# A minibinder interface on a bacterial histidine kinase

The target, a bacterial histidine kinase or possibly one domain of it: MLNAAKLDAGRLELNPTSCSLVDLVAEICDRQREVSTHAEIRLNLPDGPVQVFCDSILIEQVVINLLSNAVKYSGDNPVVEVKIWTEGSRAFCSVRDWGIGIPADEMSKIFERFYRARTATGIAGTGIGLNFAQKIMHLHGGEIQVESYEAAGSLFTFDLPISNVDQAQQAA

The starting binder, a helical protein of 64 residues: QSKEAMLRLFEGDEEAVRRFLEVDRMRQETKRRNPGGRLTPKQMREFQKMFKSVFMDHIRKQEQ

Structure prediction before any mutation:
Amino acid sequence: MLNAAKLDAGRLELNPTSCSLVDLVAEICDRQREVSTHAEIRLNLPDGPVQVFCDSILIEQVVINLLSNAVKYSGDNPVVEVKIWTEGSRAFCSVRDWGIGIPADEMSKIFERFYRARTATGIAGTGIGLNFAQKIMHLHGGEIQVESYEAAGSLFTFDLPISNVDQAQQAA
Amino acid sequence: QSKEAMLRLFEGDEEAVRRFLEVDRMRQETKRRNPGGRLTPKQMREFQKMFKSVFMDHIRKQEQ
Repeated sequence: MLNAAKLDAGRLELNPTSCSLVDLVAEICDRQREVSTHAEIRLNLPDGPVQVFCDSILIEQVVINLLSNAVKYSGDNPVVEVKIWTEGSRAFCSVRDWGIGIPADEMSKIFERFYRARTATGIAGTGIGLNFAQKIMHLHGGEIQVESYEAAGSLFTFDLPISNVDQAQQAA
Repeated sequence: QSKEAMLRLFEGDEEAVRRFLEVDRMRQETKRRNPGGRLTPKQMREFQKMFKSVFMDHIRKQEQ
């Protein structure tokens, strides 16, 4: 059964563990560079580790979807910036592109399960939509947000809880 | 579109915000003049270049 079908039925269960968000995202960015040699992928990562409590398989699918969209919709000479930071007990990851952006009248639709006409068609790889990504972030107790302006690109940001094991060792 | 949202986007770089808002104003005026209120593909590419220039100049300042 596909994870999307389980998710729609309310039956998708997470298998979360403590994992390094920096390592996960950096590895996915390296793979994207190999596939999209024409793209400039910039990483803005914290110096130290960022341990998060997440289902790394599902979060990988979210990150791949965001990176694939960023490259696809960047036009000529794609530039994509991926940033990781922390605020309190939350870790954040953003994916920014300088492509075609999302018109204001389409912004409310991009996370709907039936929205595939403009952004999902022709995306290499998973076929996983932004609706799936949003639901995965909700299951993790986080959000996924977008800031976008037509012709000025898009910025997608998601957040995850920092792992209590690593946070307790660092903060105590 | 508020100045506050733009300052967050540009991490307090007021010159980048000013340039962004100028390009945004030009984009809105262009859309208003067009039948149907949308950019043509050529206009889209022109505005992408202008917005991208604002962002790339901002990023290069941060790397200095």

The site centered on two neighboring patches of the target. One ran from strand residue Y149 through a loop at E150 and A151 to A152, and was met mainly by the binder's helix 2 and part of helix 3. The other was the loop holding W98, G99 and I100, along which helix 3 lay. Charged target residues, including R42, R96 and R118, stood around the edges.

Nothing here was measured: the structures were computed, and each effect on binding reflects a model's assessment of the interface. Every candidate was built on the baseline, the best design up to that point, and compared with it. Substitutions always refer to the binder.

## Helix 3 and its neighbors

The first candidate combined L9V in helix 1 with F51N in helix 3 and was predicted to leave binding about unchanged, so neither was kept. Binder F51 had rested against target A151 and A152. Asparagine stayed against A152 and hydrogen-bonded to the backbone of A151, while binder R27 gained a salt bridge to target E150. These polar contacts may have offset the loss of the ring. Position 9 only grazed the target with either side chain.

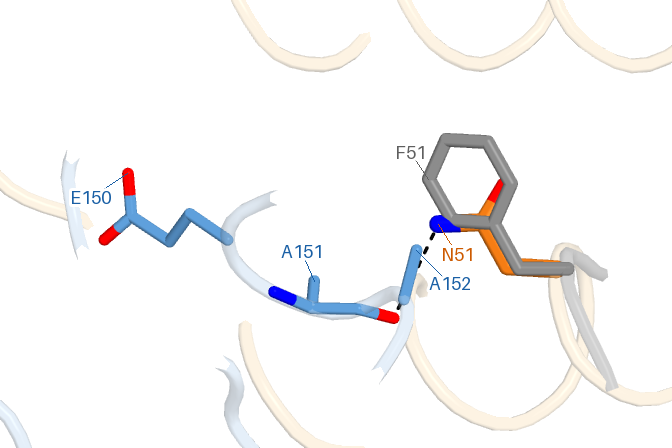
F51N beside target E150, A151 and A152, with the old side chain in gray, the new one in orange and target residues in blue. The close-ups each come from a single predicted structure, whose polar contacts are dashed; a bond that most other predictions lack is treated as absent in the text.

K49R, also in helix 3, made no appreciable difference to predicted binding and was dropped. Neither lysine nor arginine held a lasting contact with the target, so the exchange of positive side chains had little to act on.

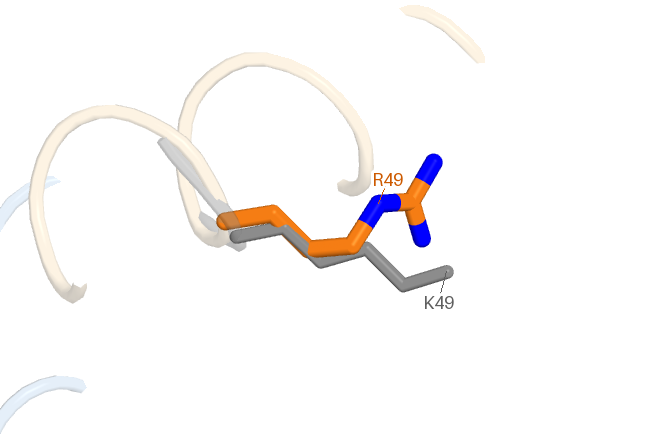
K49R, with no target residue near enough to be drawn.

Taken alone, L9V was predicted to leave binding much as it was. Leucine had brushed target R96, Y149 and L155, and the shorter valine brushed only R96. Such marginal hydrophobic contact apparently contributed little, and the baseline kept its leucine.

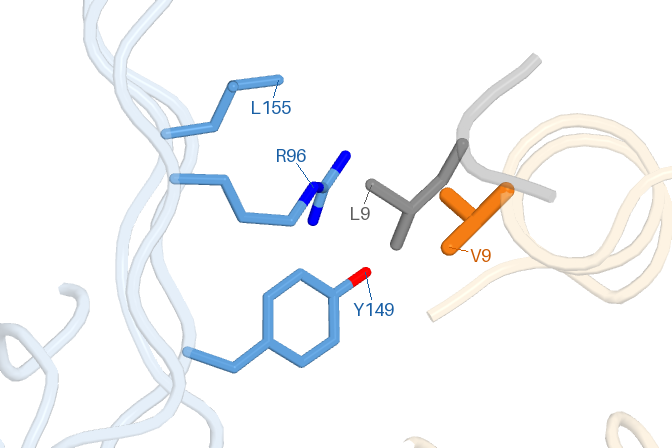
L9V with target R96, Y149 and L155.

F51M was predicted to weaken binding and was rejected. The model could not place this variant reliably, so it gave no contacts to interpret. Methionine is hydrophobic but flexible, and may have offered target A151 and A152 neither the flat face of phenylalanine nor the backbone hydrogen bond of asparagine.

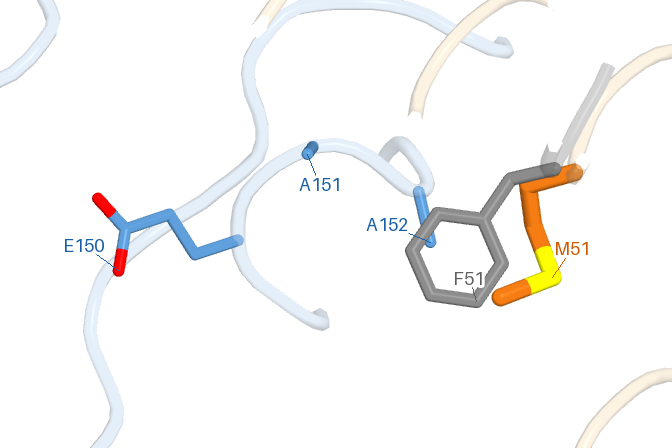
F51M near target E150, A151 and A152.

E63A, at the end of helix 3, was predicted to diminish binding and was not retained. The glutamate had formed a salt bridge with target R42, which alanine cannot do, and the variant's position on the target became uncertain. A long polar side chain may have helped this end of the helix, although the result did not establish that the charge itself was needed.

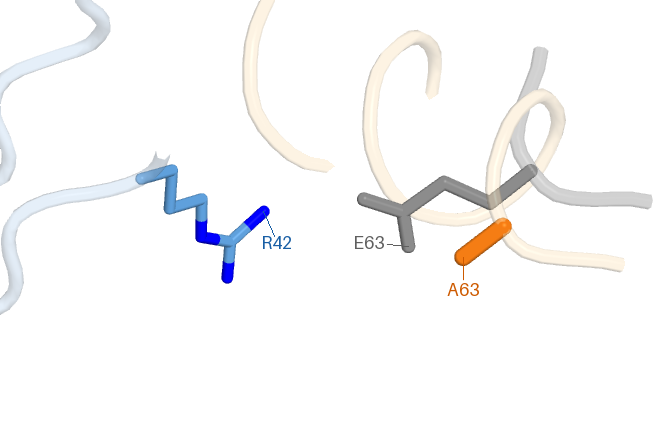
E63A and target R42.

Pairing M44A with I59M in helix 3 left predicted binding roughly level, and the baseline stood. Binder M44 had covered target I100, E150 and A151, whereas alanine made no stable contact. At position 59, methionine kept isoleucine's contact with target W98 and also reached V79. The binder shifted, its Q48 leaving target G99, I100 and A151 and its F55 meeting A152. Gains and losses may have canceled.

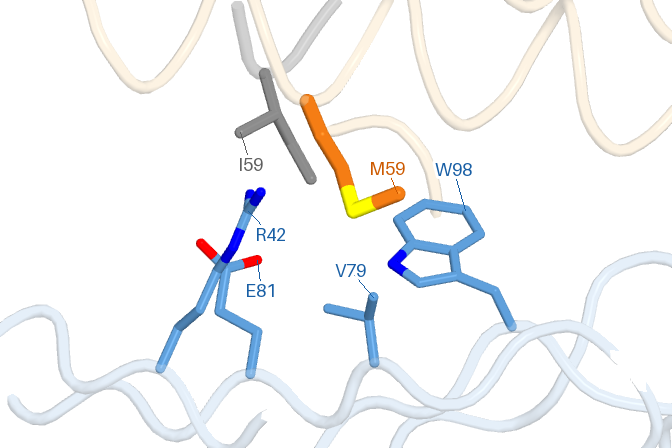
I59M among target R42, V79, E81 and W98.

## Helices 1 and 2 around target Y149 and E150

R27F in helix 2, together with F55Y in helix 3, was predicted neither to boost nor to diminish binding, and both were set aside. Binder R27 had donated a hydrogen bond to the backbone of target E150; phenylalanine instead lay against E150 and A151. Tyrosine at 55 preserved the aromatic contact with target W98, extended to E81 and R96, and hydrogen-bonded to E81. The new contacts brought no net advantage.

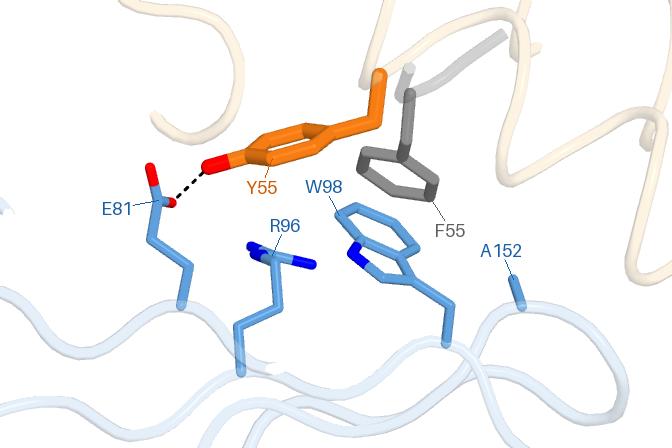
F55Y with target E81, R96, W98 and A152.

The helix 2 substitution F20I was predicted to weaken binding, so phenylalanine stayed. Its ring had sat against target Y149 and A152, and no dependable binding geometry emerged with isoleucine. A shorter, branched side chain probably could not match the ring's reach or its flat contact with the tyrosine.

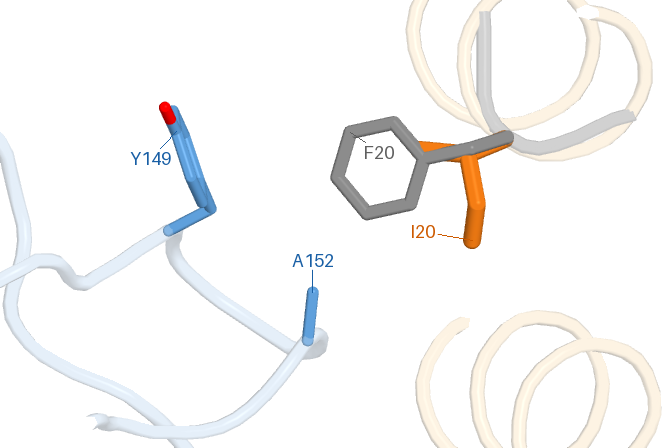
F20I, laid onto the earlier design's pose, with target Y149 and A152.

Q1L, at the binder's N-terminus, was predicted to strengthen binding greatly and became the baseline. Glutamine and leucine both touched target Y149, but the surroundings reorganized. Binder D24 now lay against Y149 and hydrogen-bonded to it, and binder R27 traded its bond to the E150 backbone for one to Y149. Binder M6 lost contact with Y149, and Q48 with target I100. Leucine's nonpolar surface may have suited the ring better and helped helix 2 settle around it.

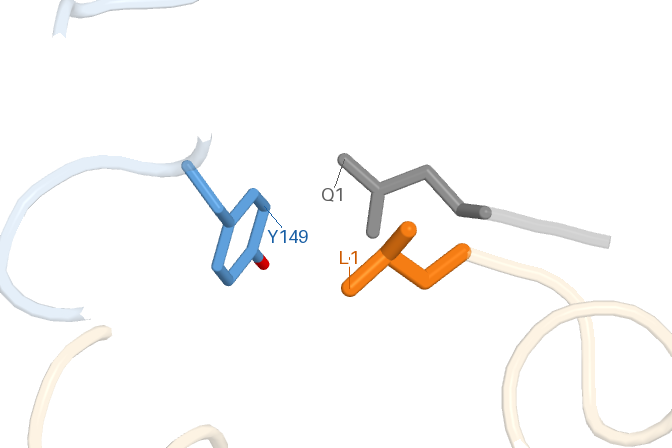
Q1L beside target Y149.

On this baseline, D24Y was predicted to diminish binding sharply and was discarded. The small aspartate had both touched target Y149 and hydrogen-bonded to it, and the variant could not be docked with confidence. A bulky ring plausibly crowded a spot suited to a compact hydrogen-bond acceptor.

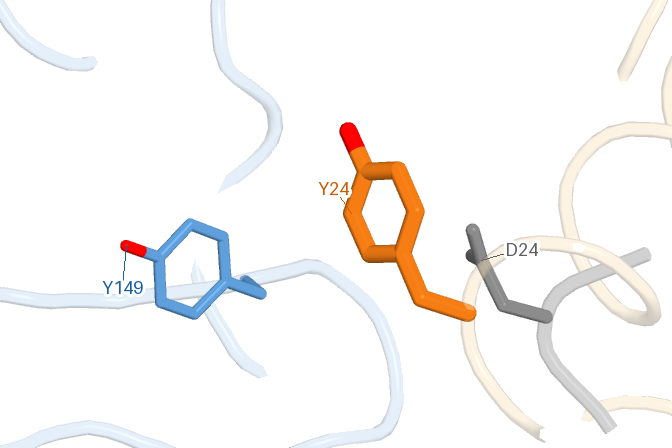
D24Y next to target Y149.

K31R in helix 2 was predicted to weaken binding severely, and lysine was retained. It had formed a salt bridge with target E150, while the arginine variant had no well-defined placement. Arginine can make the same kind of bridge, so the contacts did not explain the loss, which may have been particular to this baseline.

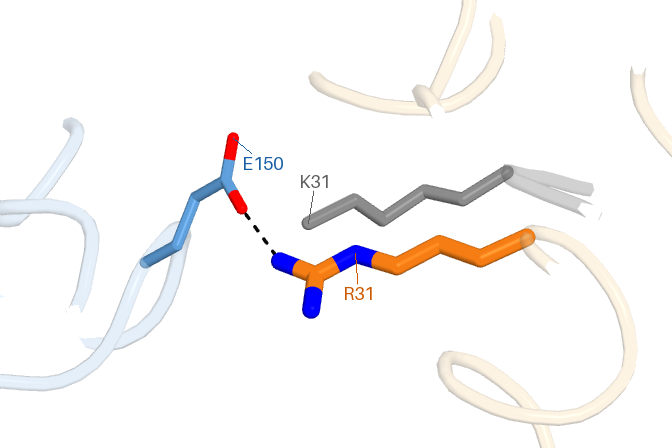
K31R and target E150.

A large drop in binding was predicted for R27K combined with F55M, and the pair was rejected. In the baseline, binder R27 had lain against target Y149, hydrogen-bonded to it and formed a salt bridge with E150, while binder F55 had rested on target W98. The model found no trustworthy arrangement for the variant, and this candidate alone could not say which substitution was responsible.

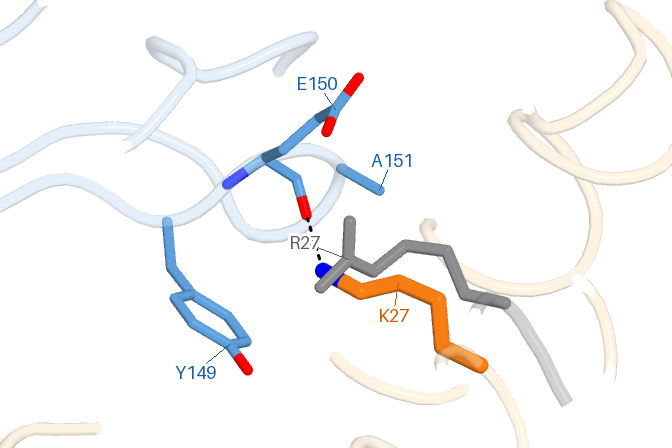
R27K, from the candidate that also carried F55M, with target Y149, E150 and A151.

R27K by itself was predicted to boost binding and was carried forward. Lysine gave up arginine's contacts with target Y149 and its salt bridge, and hydrogen-bonded to the backbone of target E150. The contacts did not make the gain obvious, though the slimmer side chain may have fitted more easily. The comparison did implicate F55M in the preceding loss, suggesting that target W98 was better served by an aromatic ring at binder position 55.

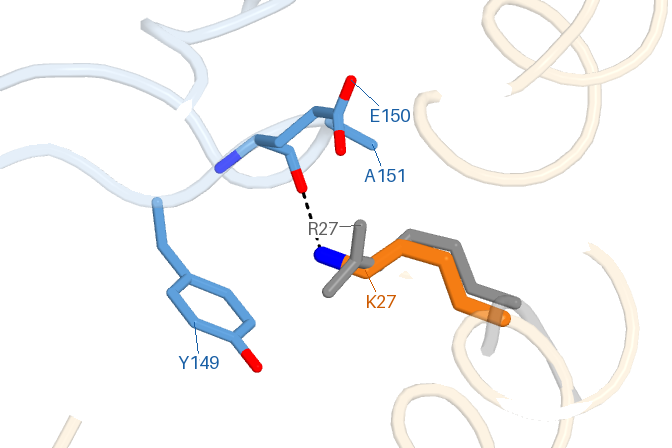
R27K alone, with target Y149, E150 and A151.

## Target A151, A152 and R96

F51W was predicted to weaken binding markedly and was not adopted. Tryptophan kept phenylalanine's contacts with target A151 and A152 and also reached Y149, as did binder K3. However, binder L1 came away from target Y149, F20 from A152 and M56 from W98. The larger ring may have disturbed the seating of its neighbors. Read with the methionine and asparagine variants, this suggested that shape mattered more here than hydrophobicity.

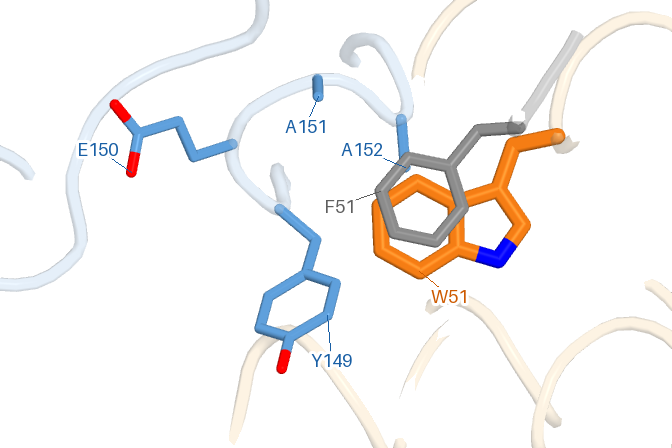
F51W against target Y149, E150, A151 and A152.

L9E and F10L, made together in helix 1, were predicted to strengthen binding, and both entered the baseline. Where binder L9 had only skimmed target R96, glutamate lay along it and formed a salt bridge. Position 10 had no persistent target contact before or after. Binder S2 gained contact with target S148, including a backbone hydrogen bond, and binder K3 met Y149, while L1 left Y149 and F20 left A152. The charge pairing was an appealing explanation, given that valine at 9 had changed little, but neither substitution was tested alone.

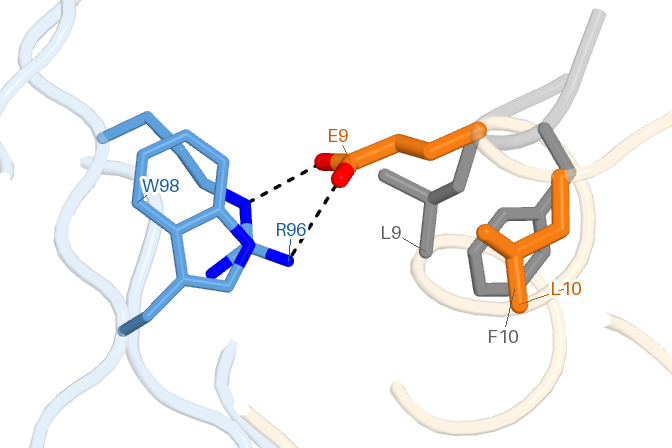
L9E and F10L with target R96 and W98.

## Target E150 and the rim of the site

K27M with M44R had essentially no effect on predicted binding and was left out. Methionine at 27 exchanged the hydrogen bond to the target E150 backbone for contact with Y149. Arginine at 44 kept the contact with target I100, lost A151, reached T119 and formed a salt bridge with E150. One positive charge near E150 may have stood in for the other.

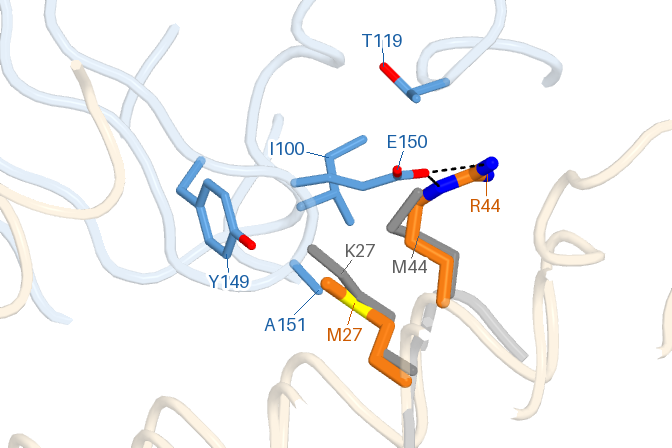
M44R and K27M with target I100, T119, Y149, E150 and A151.

Predicted binding held steady with I59V, which was not kept. The shorter valine lost isoleucine's contact with target W98 and only just reached R42, while binder S2 picked up contact with target Y149. Position 59 therefore seemed a minor part of the cover over W98.

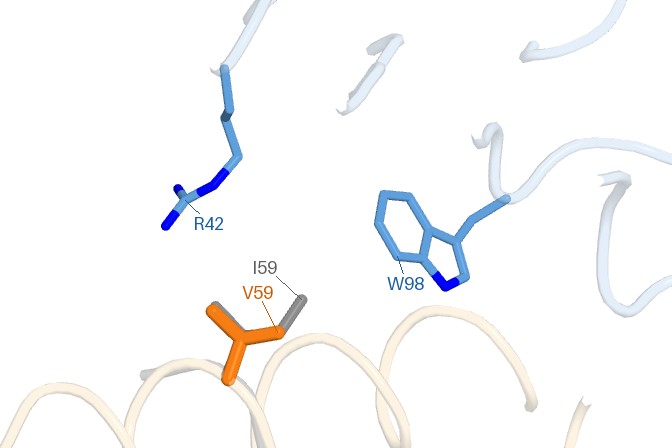
I59V with target R42 and W98.

R38D, in a binder loop, was predicted to leave binding about the same, so arginine remained. Binder R38 had paired with target D105 in the starting design, but now sat near the like-charged target R118. Aspartate removed that apparent repulsion yet scarcely reached R118. Surrounding water may have screened the charges at this edge.

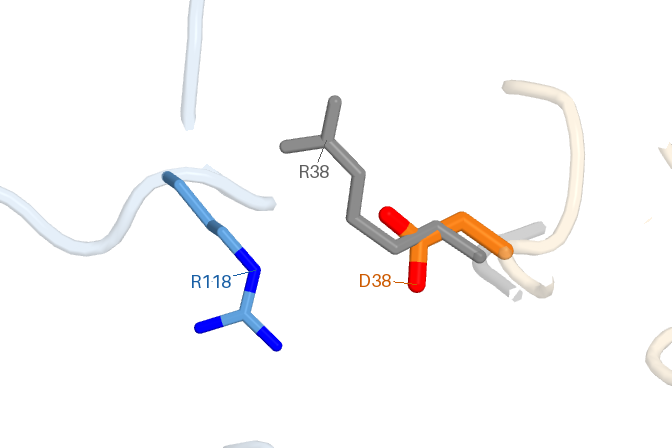
R38D near target R118.

Combining K31R with E63Q was predicted to have no clear effect on binding, and the baseline was unchanged. Arginine at 31 maintained the salt bridge to target E150. Glutamine at 63 lost the bridge to target R42 and made no lasting contact, while binder S2 gained contact with target Y149. This qualified the earlier losses with K31R and E63A: in this setting, arginine was tolerated at 31 and the R42 bridge was dispensable. Either the newer baseline or the pairing could have made the difference.

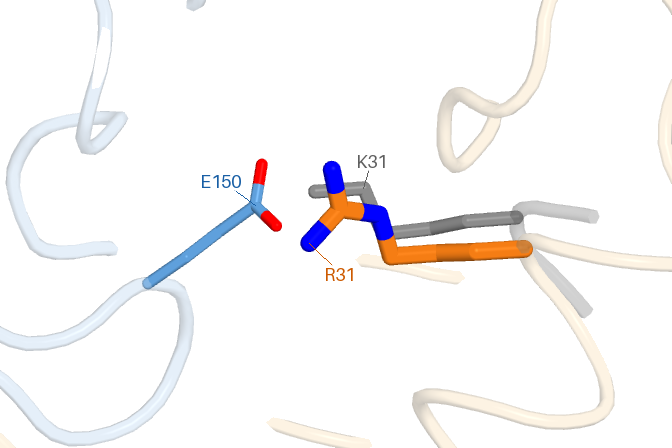
K31R, from the candidate that also carried E63Q, with target E150.

## The whole interface

The best design carried Q1L, L9E, F10L and R27K, and was predicted to bind far more strongly than the starting binder, with a confidently modelled interface.

Its sequence: LSKEAMLRELEGDEEAVRRFLEVDRMKQETKRRNPGGRLTPKQMREFQKMFKSVFMDHIRKQEQ

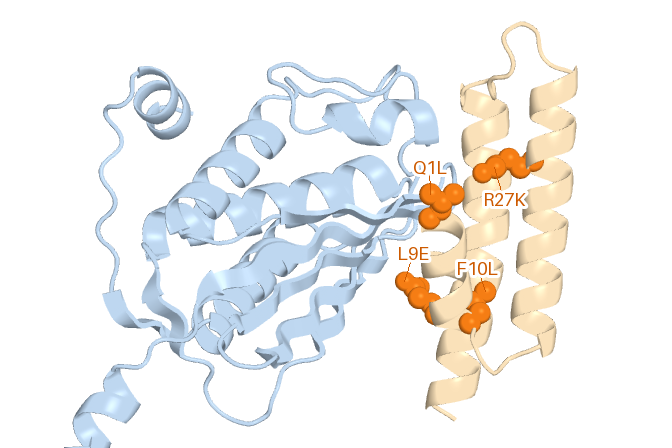
The final complex, with the target in pale blue, the binder in pale orange and the side chains that differ from the start as orange spheres.

Around target Y149 and E150, the predictions favored phenylalanine at binder position 20, a compact hydrogen-bonding aspartate at 24, and lysine at 27 and 31. Leucine was favored over glutamine at position 1, although it no longer touched Y149 in the final model. On helix 1, they favored glutamate at 9 facing target R96, accompanied by leucine at 10.

Along helix 3, the predictions favored phenylalanine at 51 against target A151 and A152, with asparagine a possible alternative, and an aromatic ring at 55 against W98. Binder Q48 and K52 supplied hydrogen bonds to the target backbone, but were never varied. Positions 38, 44, 49 and 59 tolerated the changes tried, some only in pairs.

The predictions argued against extra bulk at 24 or 51, isoleucine at 20, methionine at 51 or 55, and alanine at 63. Arginine at 31 depended on context and showed no advantage. Overall, they favored well-fitted rings and polar contacts around target Y149, E150 and W98 over larger side chains that simply touched more of the surface.